User: The target is a bacterial protein of the polyketide cyclase / dehydrase and lipid transport family, and the binder is a nanobody.

Target: MPRMPRPGAVRDRHGLTLPRGERVLAWARAADGSVVAGSRDALHAAEPDGGTLRIAWEQVEAADWDQDTGVLRVSEVGAWGSARPEHAWTFEDTGRLLELVRERVTASVLFQRHVPVAGRRGLRVIARRAPSGAAPVQWVYEYDEGLDPDDPTVRASAAAALAQAREQLGEL

Starting nanobody: QVQLVESGGGLVQAGGSLRLSCAASGFTVEDVNMYWYRQAPGKEREWVAAIYKIGGMTEYADSVKGRFTISRDNAKNTVYLQMNSLKPEDTAVYYCYVRAINEYWGQGTQVTVSA

Structure prediction before any mutation:
Amino acid sequence: MPRMPRPGAVRDRHGLTLPRGERVLAWARAADGSVVAGSRDALHAAEPDGGTLRIAWEQVEAADWDQDTGVLRVSEVGAWGSARPEHAWTFEDTGRLLELVRERVTASVLFQRHVPVAGRRGLRVIARRAPSGAAPVQWVYEYDEGLDPDDPTVRASAAAALAQAREQLGEL
Amino acid sequence: QVQLVESGGGLVQAGGSLRLSCAASGFTVEDVNMYWYRQAPGKEREWVAAIYKIGGMTEYADSVKGRFTISRDNAKNTVYLQMNSLKPEDTAVYYCYVRAINEYWGQGTQVTVSA
């Protein structure tokens, strides 16, 4: 069964394989021939050789556009303790893709609170979810520079901050 | 205990201005995305403006871009909608809205713009 298409996937006119019900909202062709596109729920890419990529908007950690080089860099949240996956594409013309990426990543954040731990330095507790609302809420910590996530005091503060944030979000 | 209370609506002549306020309780407006919607008689409720937690970014419906400004005052736990250059078609009940897991609406405040 290795050649069967995934259930619910549809190939569009750009060579992208999209889950059923997802439509391309904006797209651009990269210099290497890849097509990079955004749907309501995810960033997608199709390479000329048939390779594909899908990154749910809530899994996008950062998106950075370098106007001087024309490079879009996208990093994924990744697993705790692992290097964040990074992707890059060069464009001459992004069309509406950049605006869509910024909008979708912004819309995926439900809740964010900064909690001080040492003076002004602390951590952010962030709740993310697919903009469609279908996927589970994912909780992420982001630590200010100079904090050690493995320090017992920092860990205790992070756990307390998460507990309070979960309680508040559950009311929301 | 989440509560949203709008105020600041009223009757104003075309070309005038109003500032709406949304006082929030039961949560901190700084932590979440906040929205304004409006509903004219006989029409569906439509989105007007958003203020996002990330970067304090704002977004507006095309019909109000350049005329309306959403903002917040974290010390007062309040969100504002500054409405300038008002037109009769802006006549509606304006609602403050928050959504994370659950949805909460305020009771609304009437804005009436006379020709």
């Amino acid at each position: 069964m290795p050649r069967m298409p995934r259930p619910g996937a549809v190939r569009d006119r750009h060579g992208l394989t999209l889950p059923r019900g997802e439509r391309v909202l904006a797209w651009a062709r990269a210099a290497d021939g890849s097509v990079v596109a955004g749907s309501r729920d995810a960033l997608h890419a199709a390479e000329p050789d048939g390779g594909t990529l899908r990154i749910a908007w809530e899994q996008v950690e950062a998106a950075d556009w370098d106007q001087d080089t024309g490079v879009l860099r996208v990093s994924e949240v990744g697993a705790w303790g692992s290097a964040r996956p990074e992707h890059a594409w060069t464009f001459e013309d992004t069309g509406r893709l950049l605006e869509l990426v910024r909008e979708r990543v912004t819309a995926s954040v439900l809740f964010q609170r900064h909690v001080p731990v040492a003076g002004r330095r602390g951590l952010r507790v962030i709740a993310r979810r697919a903009p469609s609302g279908a996927a589970p809420v994912q909780w992420v910590y982001e630590y200010d520079e100079g904090l050690d996530p493995d320090d017992p005091t920092v860990r205790a503060s992070a756990a307390a901050a998460l507990a309070q944030a979960r309680e508040q979000l559950g009311e929301l | 205990q989440v509560q949203l209370v709008e105020s600041g609506g009223g009757l104003v002549q075309a070309g005038g201005s109003l500032r709406l306020s949304c006082a929030a309780s039961g949560f901190t407006v700084e932590d979440v995305n906040m929205y304004w919607y409006r509903q004219a008689p006989g029409k569906e409720r439509e989105w007007v403006a958003a203020i996002y937690k990330i970067g304090g970014m704002t977004e507006y419906a095309d019909s109000v871009k350049g005329r309306f400004t959403i903002s917040r005052d974290n010390a007062k736990n309040t969100v504002y909608l500054q409405m300038n250059s008002l037109k009769p078609e802006d006549t509606a009940v304006y609602y403050c809205y928050v959504r994370a897991i659950n949805e909460y609406w305020g009771q609304g405040t009437q804005v009436t713009v006379s020709a």

How does this design sit?

Expert: All structures and binding changes here are computed predictions, unconfirmed by measurement. Numbering runs sequentially along each chain, without an antibody scheme.

In the binder's CDR1, Asp31 lies against target Phe111 and Arg113, forming a salt bridge with the latter and a backbone hydrogen bond with target Gln112. CDR2 covers target Thr106, Val109 and Gln112, while CDR3 gathers around the target's last residue, Leu172.

User: The opening round is I101L/N102Y. What happens?

Expert: Binder Ile101 touches target Leu169, and both replaced residues form backbone hydrogen bonds with target Leu172. The variant is predicted to bind worse. It has no reliable placement, so contacts cannot explain the loss, and the starting design remains the parent sequence.

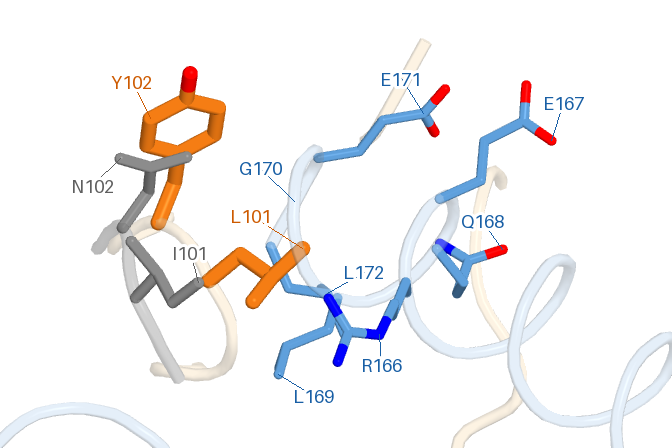
I101L/N102Y is overlaid on the parent pose, with old side chains gray, new ones orange and target residues, including Leu169 and Leu172, blue. The close-ups each come from a single predicted structure, whose polar contacts are dashed; the description keeps to bonds found in a majority of the models.

User: What about R99S/N102D?

Expert: Binder Arg99 has no steady partner, while Asn102 holds target Leu172. Computed binding goes down, and the pose is uncertain. The more negative loop may be unsuitable, but neither mutation is tested alone.

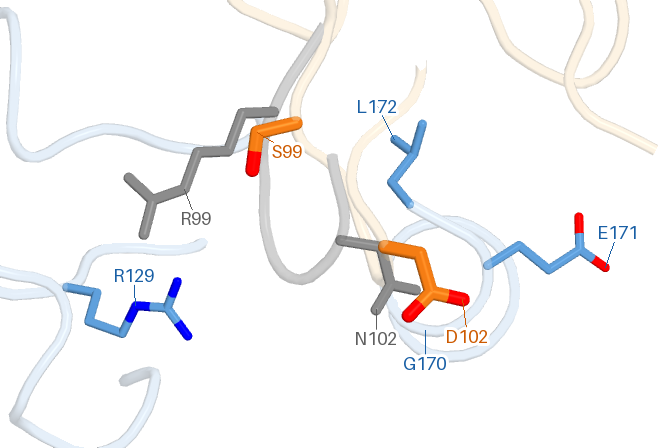
R99S/N102D is laid onto the parent pose near target Arg129 and Leu172.

User: And E59K/I101T/Y104L?

Expert: Binder Glu59 sits near the like-charged target Glu103, while binder Ile101 and Tyr104 together hold target Leu169, Glu171 and Leu172. This is a predicted loss, with no dependable pose. Smaller CDR3 side chains may cover the target's tail less well.

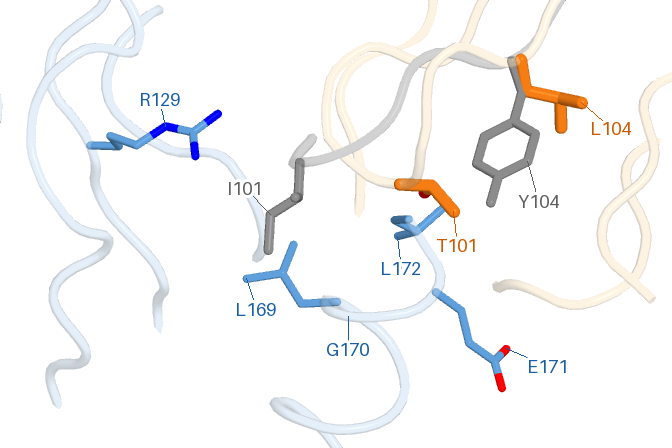
I101T/Y104L is superimposed on the parent pose beside target Leu169, Glu171 and Leu172.

User: How does K53S/A100L/I101W fare?

Expert: Binder Lys53 rests on target Gln112, and binder Ala100 and Ile101 on target Leu172 and Leu169, respectively. The variant is predicted to bind better and becomes the parent sequence.

Binder Ser53 hydrogen-bonds to target Gln112, and binder Leu100 meets target Leu169. The tryptophan spreads over target Val137 and Leu169 through Glu171, its backbone bonding to target Arg129 and Leu169. Binder Arg99 now reaches target Leu110 and Ala130, although some contacts with target Gln168 and Leu172 disappear. Broader hydrophobic burial probably helps, but the credit belongs to the set.

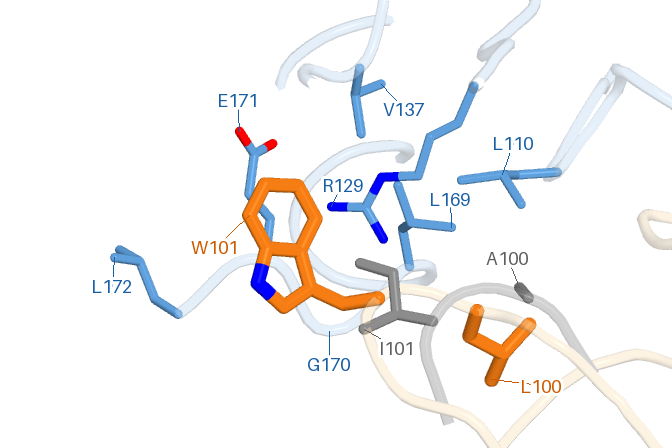
A100L/I101W appears among target Leu110, Arg129, Val137 and Leu169.

User: What does V32L/W101N do?

Expert: Binder Val32 touches target Phe111, and Trp101 covers the patch just described. The pair is predicted to be damaging. Both new residues contact target Leu172, and the leucine retains target Phe111, but the small, polar asparagine gives up the tryptophan's patch, a likely cost.

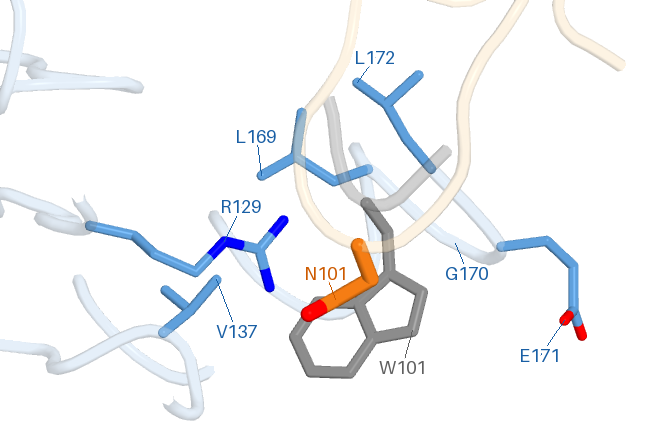
W101N is shown with target Val137, Leu169 and Leu172.

User: What about E59M alone?

Expert: In the parent sequence, binder Glu59 forms a salt bridge with target Arg104 but presses against the acidic target Glu103. The result is a large predicted gain, and the mutation is carried forward.

Methionine keeps the contact with target Glu103, and removing the repulsion probably outweighs losing the salt bridge. Binder Tyr52 also gains a hydrogen bond to that glutamate, and the backbone of binder Leu100 gains one to target Arg129.

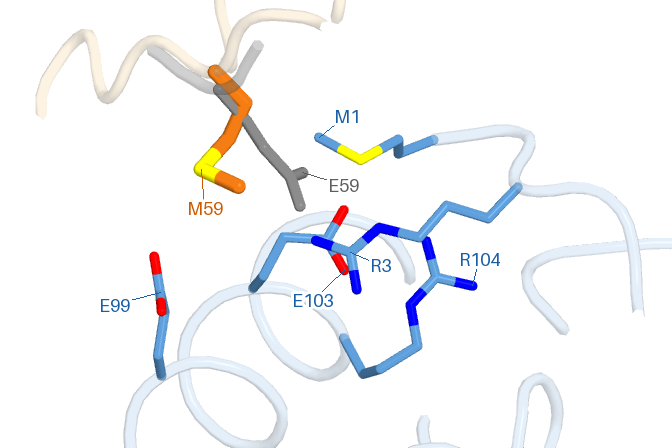
E59M is shown beside target Glu103 and Arg104.

User: How does the round with D31N/I54F/R99K go?

Expert: Binder Asp31 pairs with target Arg113, and binder Ile54 touches target Val109. Binder Arg99 hydrogen-bonds to the backbone of target Ala130, Pro131 and Gly133. Computed binding goes down sharply.

The asparagine keeps the packing and backbone bond but loses the salt bridge, the phenylalanine only grazes the target, and the lysine retains just target Leu110. Lost polar contacts plausibly contribute, though the mutations cannot be separated.

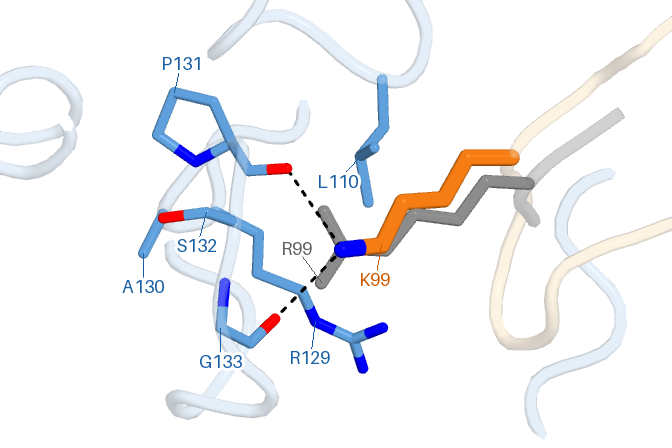
R99K appears against target Leu110 and the loop from Arg129 to Gly133.

User: And V32F/Y35F?

Expert: Binder Val32 now only brushes target Leu110 and Phe111, and binder Tyr35 has no lasting contact. This variant is predicted to bind far worse. Binder Phe32 reaches target Phe111, Leu169 and Leu172, yet binder Asp31, Arg99 and Leu100 lose contacts, suggesting that the ring crowds its neighbours. Binder Phe35 stays unengaged but could matter indirectly.

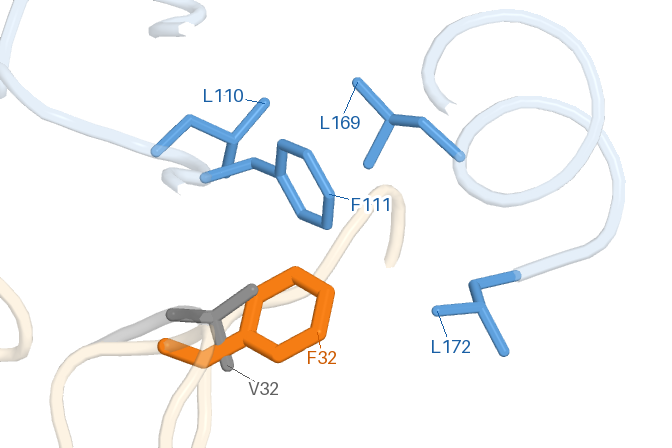
V32F is shown among target Phe111, Leu169 and Leu172.

User: What follows from N33E/Y52A?

Expert: Binder Asn33 hydrogen-bonds to the backbone of target Val109, while binder Tyr52 contacts target Glu103, Thr106 and Ala107. The predicted loss is large, with no trustworthy pose. Glutamate cannot donate a hydrogen bond as asparagine can, and alanine removes a ring, so either might contribute.

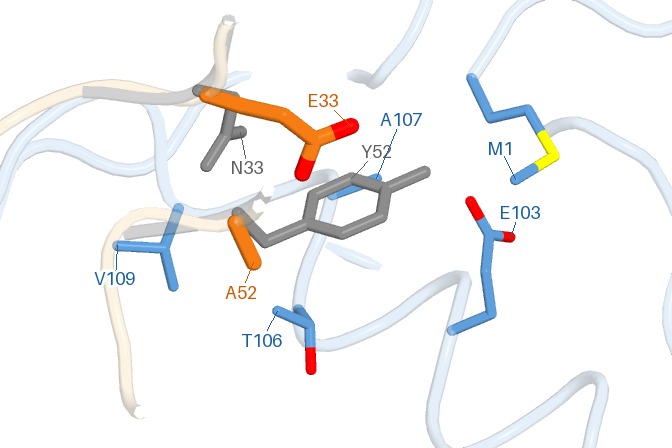
N33E/Y52A is overlaid on the parent pose near target Glu103, Thr106 and Val109.

User: What about R99M/L100I?

Expert: Binder Arg99 grips the target loop around Pro131, and binder Leu100 contacts target Arg129 and Leu169. These mutations are predicted to be very damaging. No clear pose emerges, though methionine's inability to replace arginine's hydrogen bonds is a plausible cause.

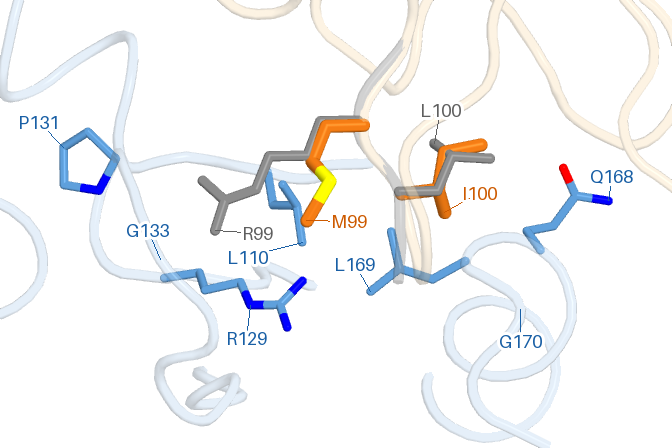
R99M/L100I is laid onto the parent pose by target Arg129, Pro131 and Leu169.

User: And R99N by itself?

Expert: Besides bonding to that loop, binder Arg99 lies against target Leu110. Computed binding falls steeply. The nanobody shifts, the asparagine meets target Gln59, and binder Asp31, Met57 and Trp101 lose contacts. This isolates the arginine, whose reach and hydrogen-bond donors probably hold the binder in position.

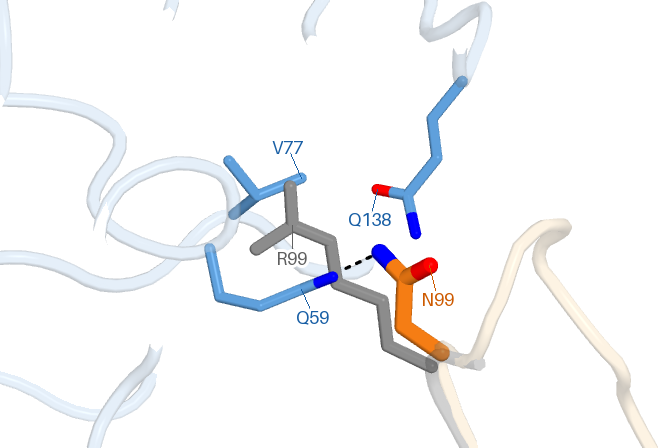
R99N is shown near target Gln59, Val77 and Gln138, with the old binder laid onto the new pose.

User: How does D31T/L100M compare with the parent sequence?

Expert: Binder Asp31 engages target Phe111 through Arg113, and binder Leu100 leans on target Leu169. The variant is predicted to bind much worse and cannot be placed reliably. Losing the acidic charge may matter, but so may the methionine.

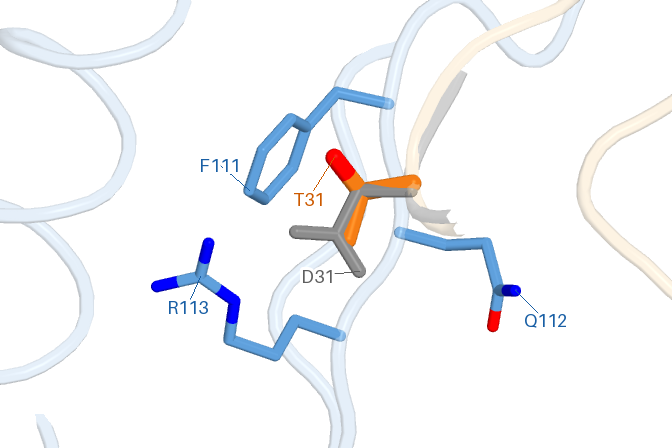
D31T is superimposed on the parent pose beside target Phe111, Gln112 and Arg113.

User: What happens with D31S/Y35L/I54V?

Expert: In the binder, Asp31 supplies the salt bridge, Tyr35 has no steady partner, and Ile54 meets target Val109. A large predicted loss follows, leaving the pose unresolved. Serine cannot form that bridge, which is one possible cause.

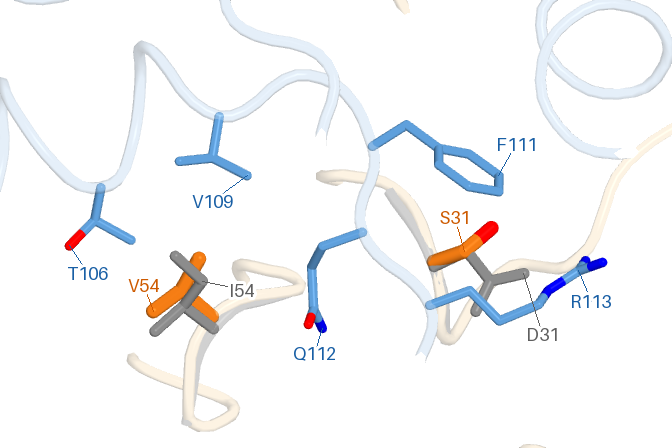
D31S/I54V is overlaid on the parent pose near target Val109 and Arg113.

User: And D31L alone?

Expert: Only the aspartate facing target Arg113 changes. Computed binding goes far down, and no convincing pose remains. Leucine is similarly branched but nonpolar, suggesting that this site needs the aspartate's charge or polarity more than simple packing.

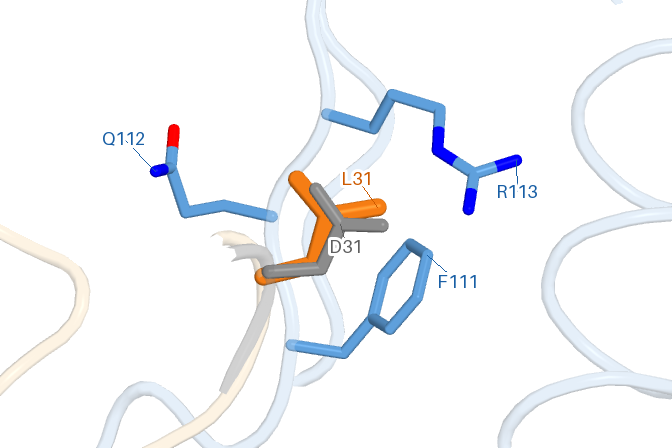
D31L is laid onto the parent pose against target Phe111 through Arg113.

User: What does G26P do?

Expert: Binder Gly26 makes only glancing contact with target Gln168. The mutation is predicted to be tolerated, with binding about unchanged, and is not carried forward. Proline touches just as lightly, as might be expected at the interface's edge. Elsewhere, binder Ser53 gains a hydrogen bond to target Gln112, while binder Met57 leaves target Arg102.

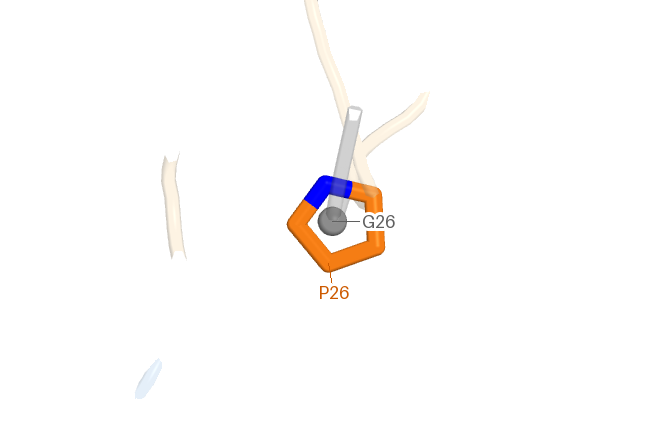
G26P is shown with no target residue close enough to draw.

User: What about D31Q/N33F?

Expert: Binder Asp31 and Asn33 make polar contacts with target Arg113 and Val109, respectively. The pair is predicted to be strongly damaging. The placement is uncertain, but removing both a charge and a side-chain hydrogen bond could loosen CDR1.

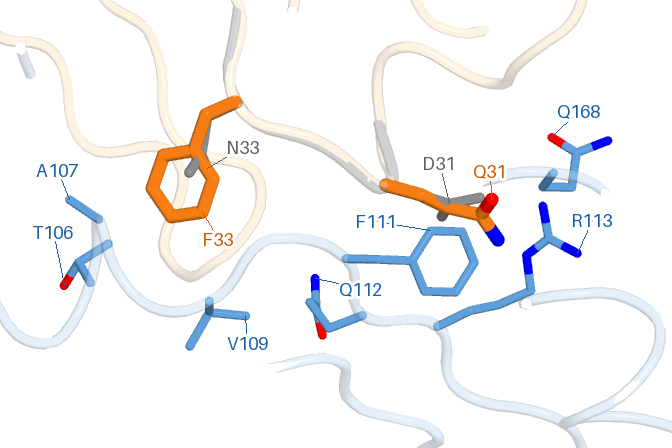
D31Q/N33F is overlaid on the parent pose near target Val109, Phe111 and Arg113.

User: How does the round with Y52P/G55N turn out?

Expert: Binder Tyr52 hydrogen-bonds to target Glu103 and covers target Thr106 and Ala107, while binder Gly55 has no stable contact. The combination is predicted to be advantageous and becomes the parent sequence.

The proline keeps only target Thr106, and the asparagine finds no steady partner. Binder Met57 loses target Glu103 and Thr106, but binder Thr28, Met59 and Asp62 gain contacts with target Gln168, Thr106 and Arg96, respectively. A reshaped CDR2 may seat the nanobody better, though neither mutation can take sole credit.

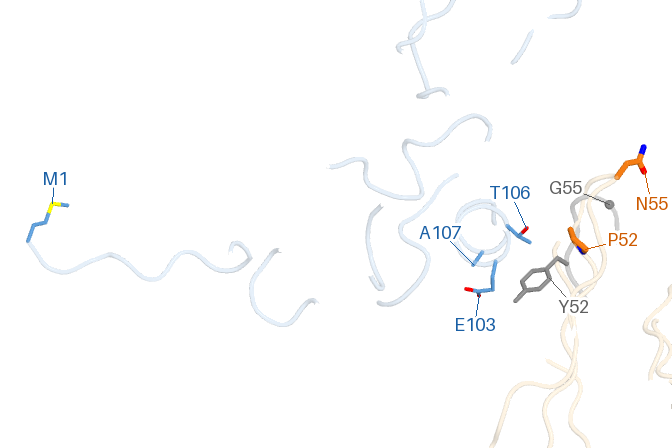
Y52P/G55N appears beside target Glu103, Thr106 and Ala107.

User: And D31Y?

Expert: Binder Asp31 still bonds to target Gln112 and Arg113. This variant is predicted to bind far worse. The pose moves, the tyrosine merely skims target Glu103, Arg104 and Ala107, and binder Leu100 loses its bond to target Arg129. A bulky neutral ring apparently cannot replace the small acidic anchor.

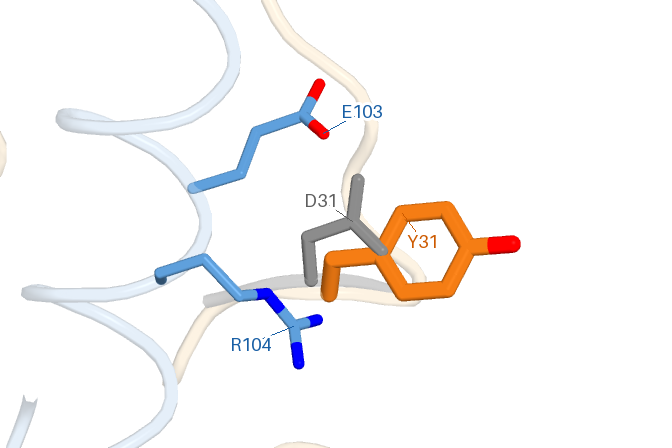
D31Y is shown near target Glu103 and Arg104, with the old binder laid onto the new pose.

User: Which design comes out best overall?

Expert: The one carrying Y52P/K53S/G55N/E59M/A100L/I101W, which is predicted to bind far better than the start and has a confidently modelled interface.

Final nanobody: QVQLVESGGGLVQAGGSLRLSCAASGFTVEDVNMYWYRQAPGKEREWVAAIPSINGMTMYADSVKGRFTISRDNAKNTVYLQMNSLKPEDTAVYYCYVRLWNEYWGQGTQVTVSA

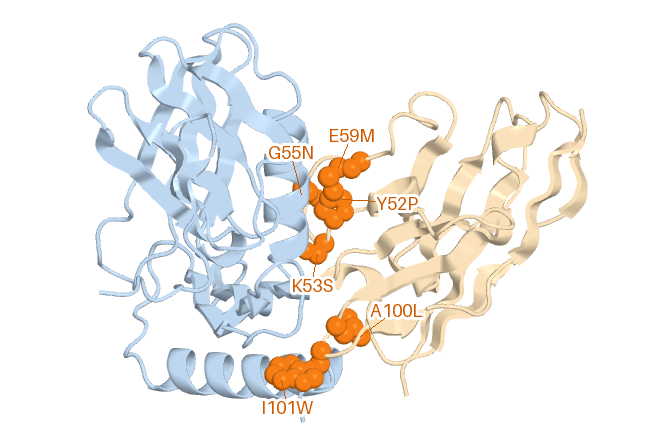
The whole complex shows the target in pale blue and the binder in pale orange, with side chains changed from the start as orange spheres.

User: What does this target want from a binder?

Expert: The predictions favor two charged anchors on the binder, each supported by single mutations: Asp31 against target Arg113, and Arg99 donating hydrogen bonds to the target backbone at Ala130, Pro131 and Gly133. They also favor an uncharged methionine at binder position 59, beside the acidic target Glu103.

With less certainty, because the mutations come in groups, they favor large hydrophobic side chains at binder positions 100 and 101, where leucine and tryptophan together cover target Val137 and Leu169. The same caution applies to the binder's small hydrogen-bonding residues, Asn33 and Ser53, and to its pairing of Pro52 with Asn55.

The predictions argue against replacing either anchor, placing an acid at binder position 59 and, tentatively, enlarging binder Val32. Extra contacts at one position seem worth little when the anchors lose theirs.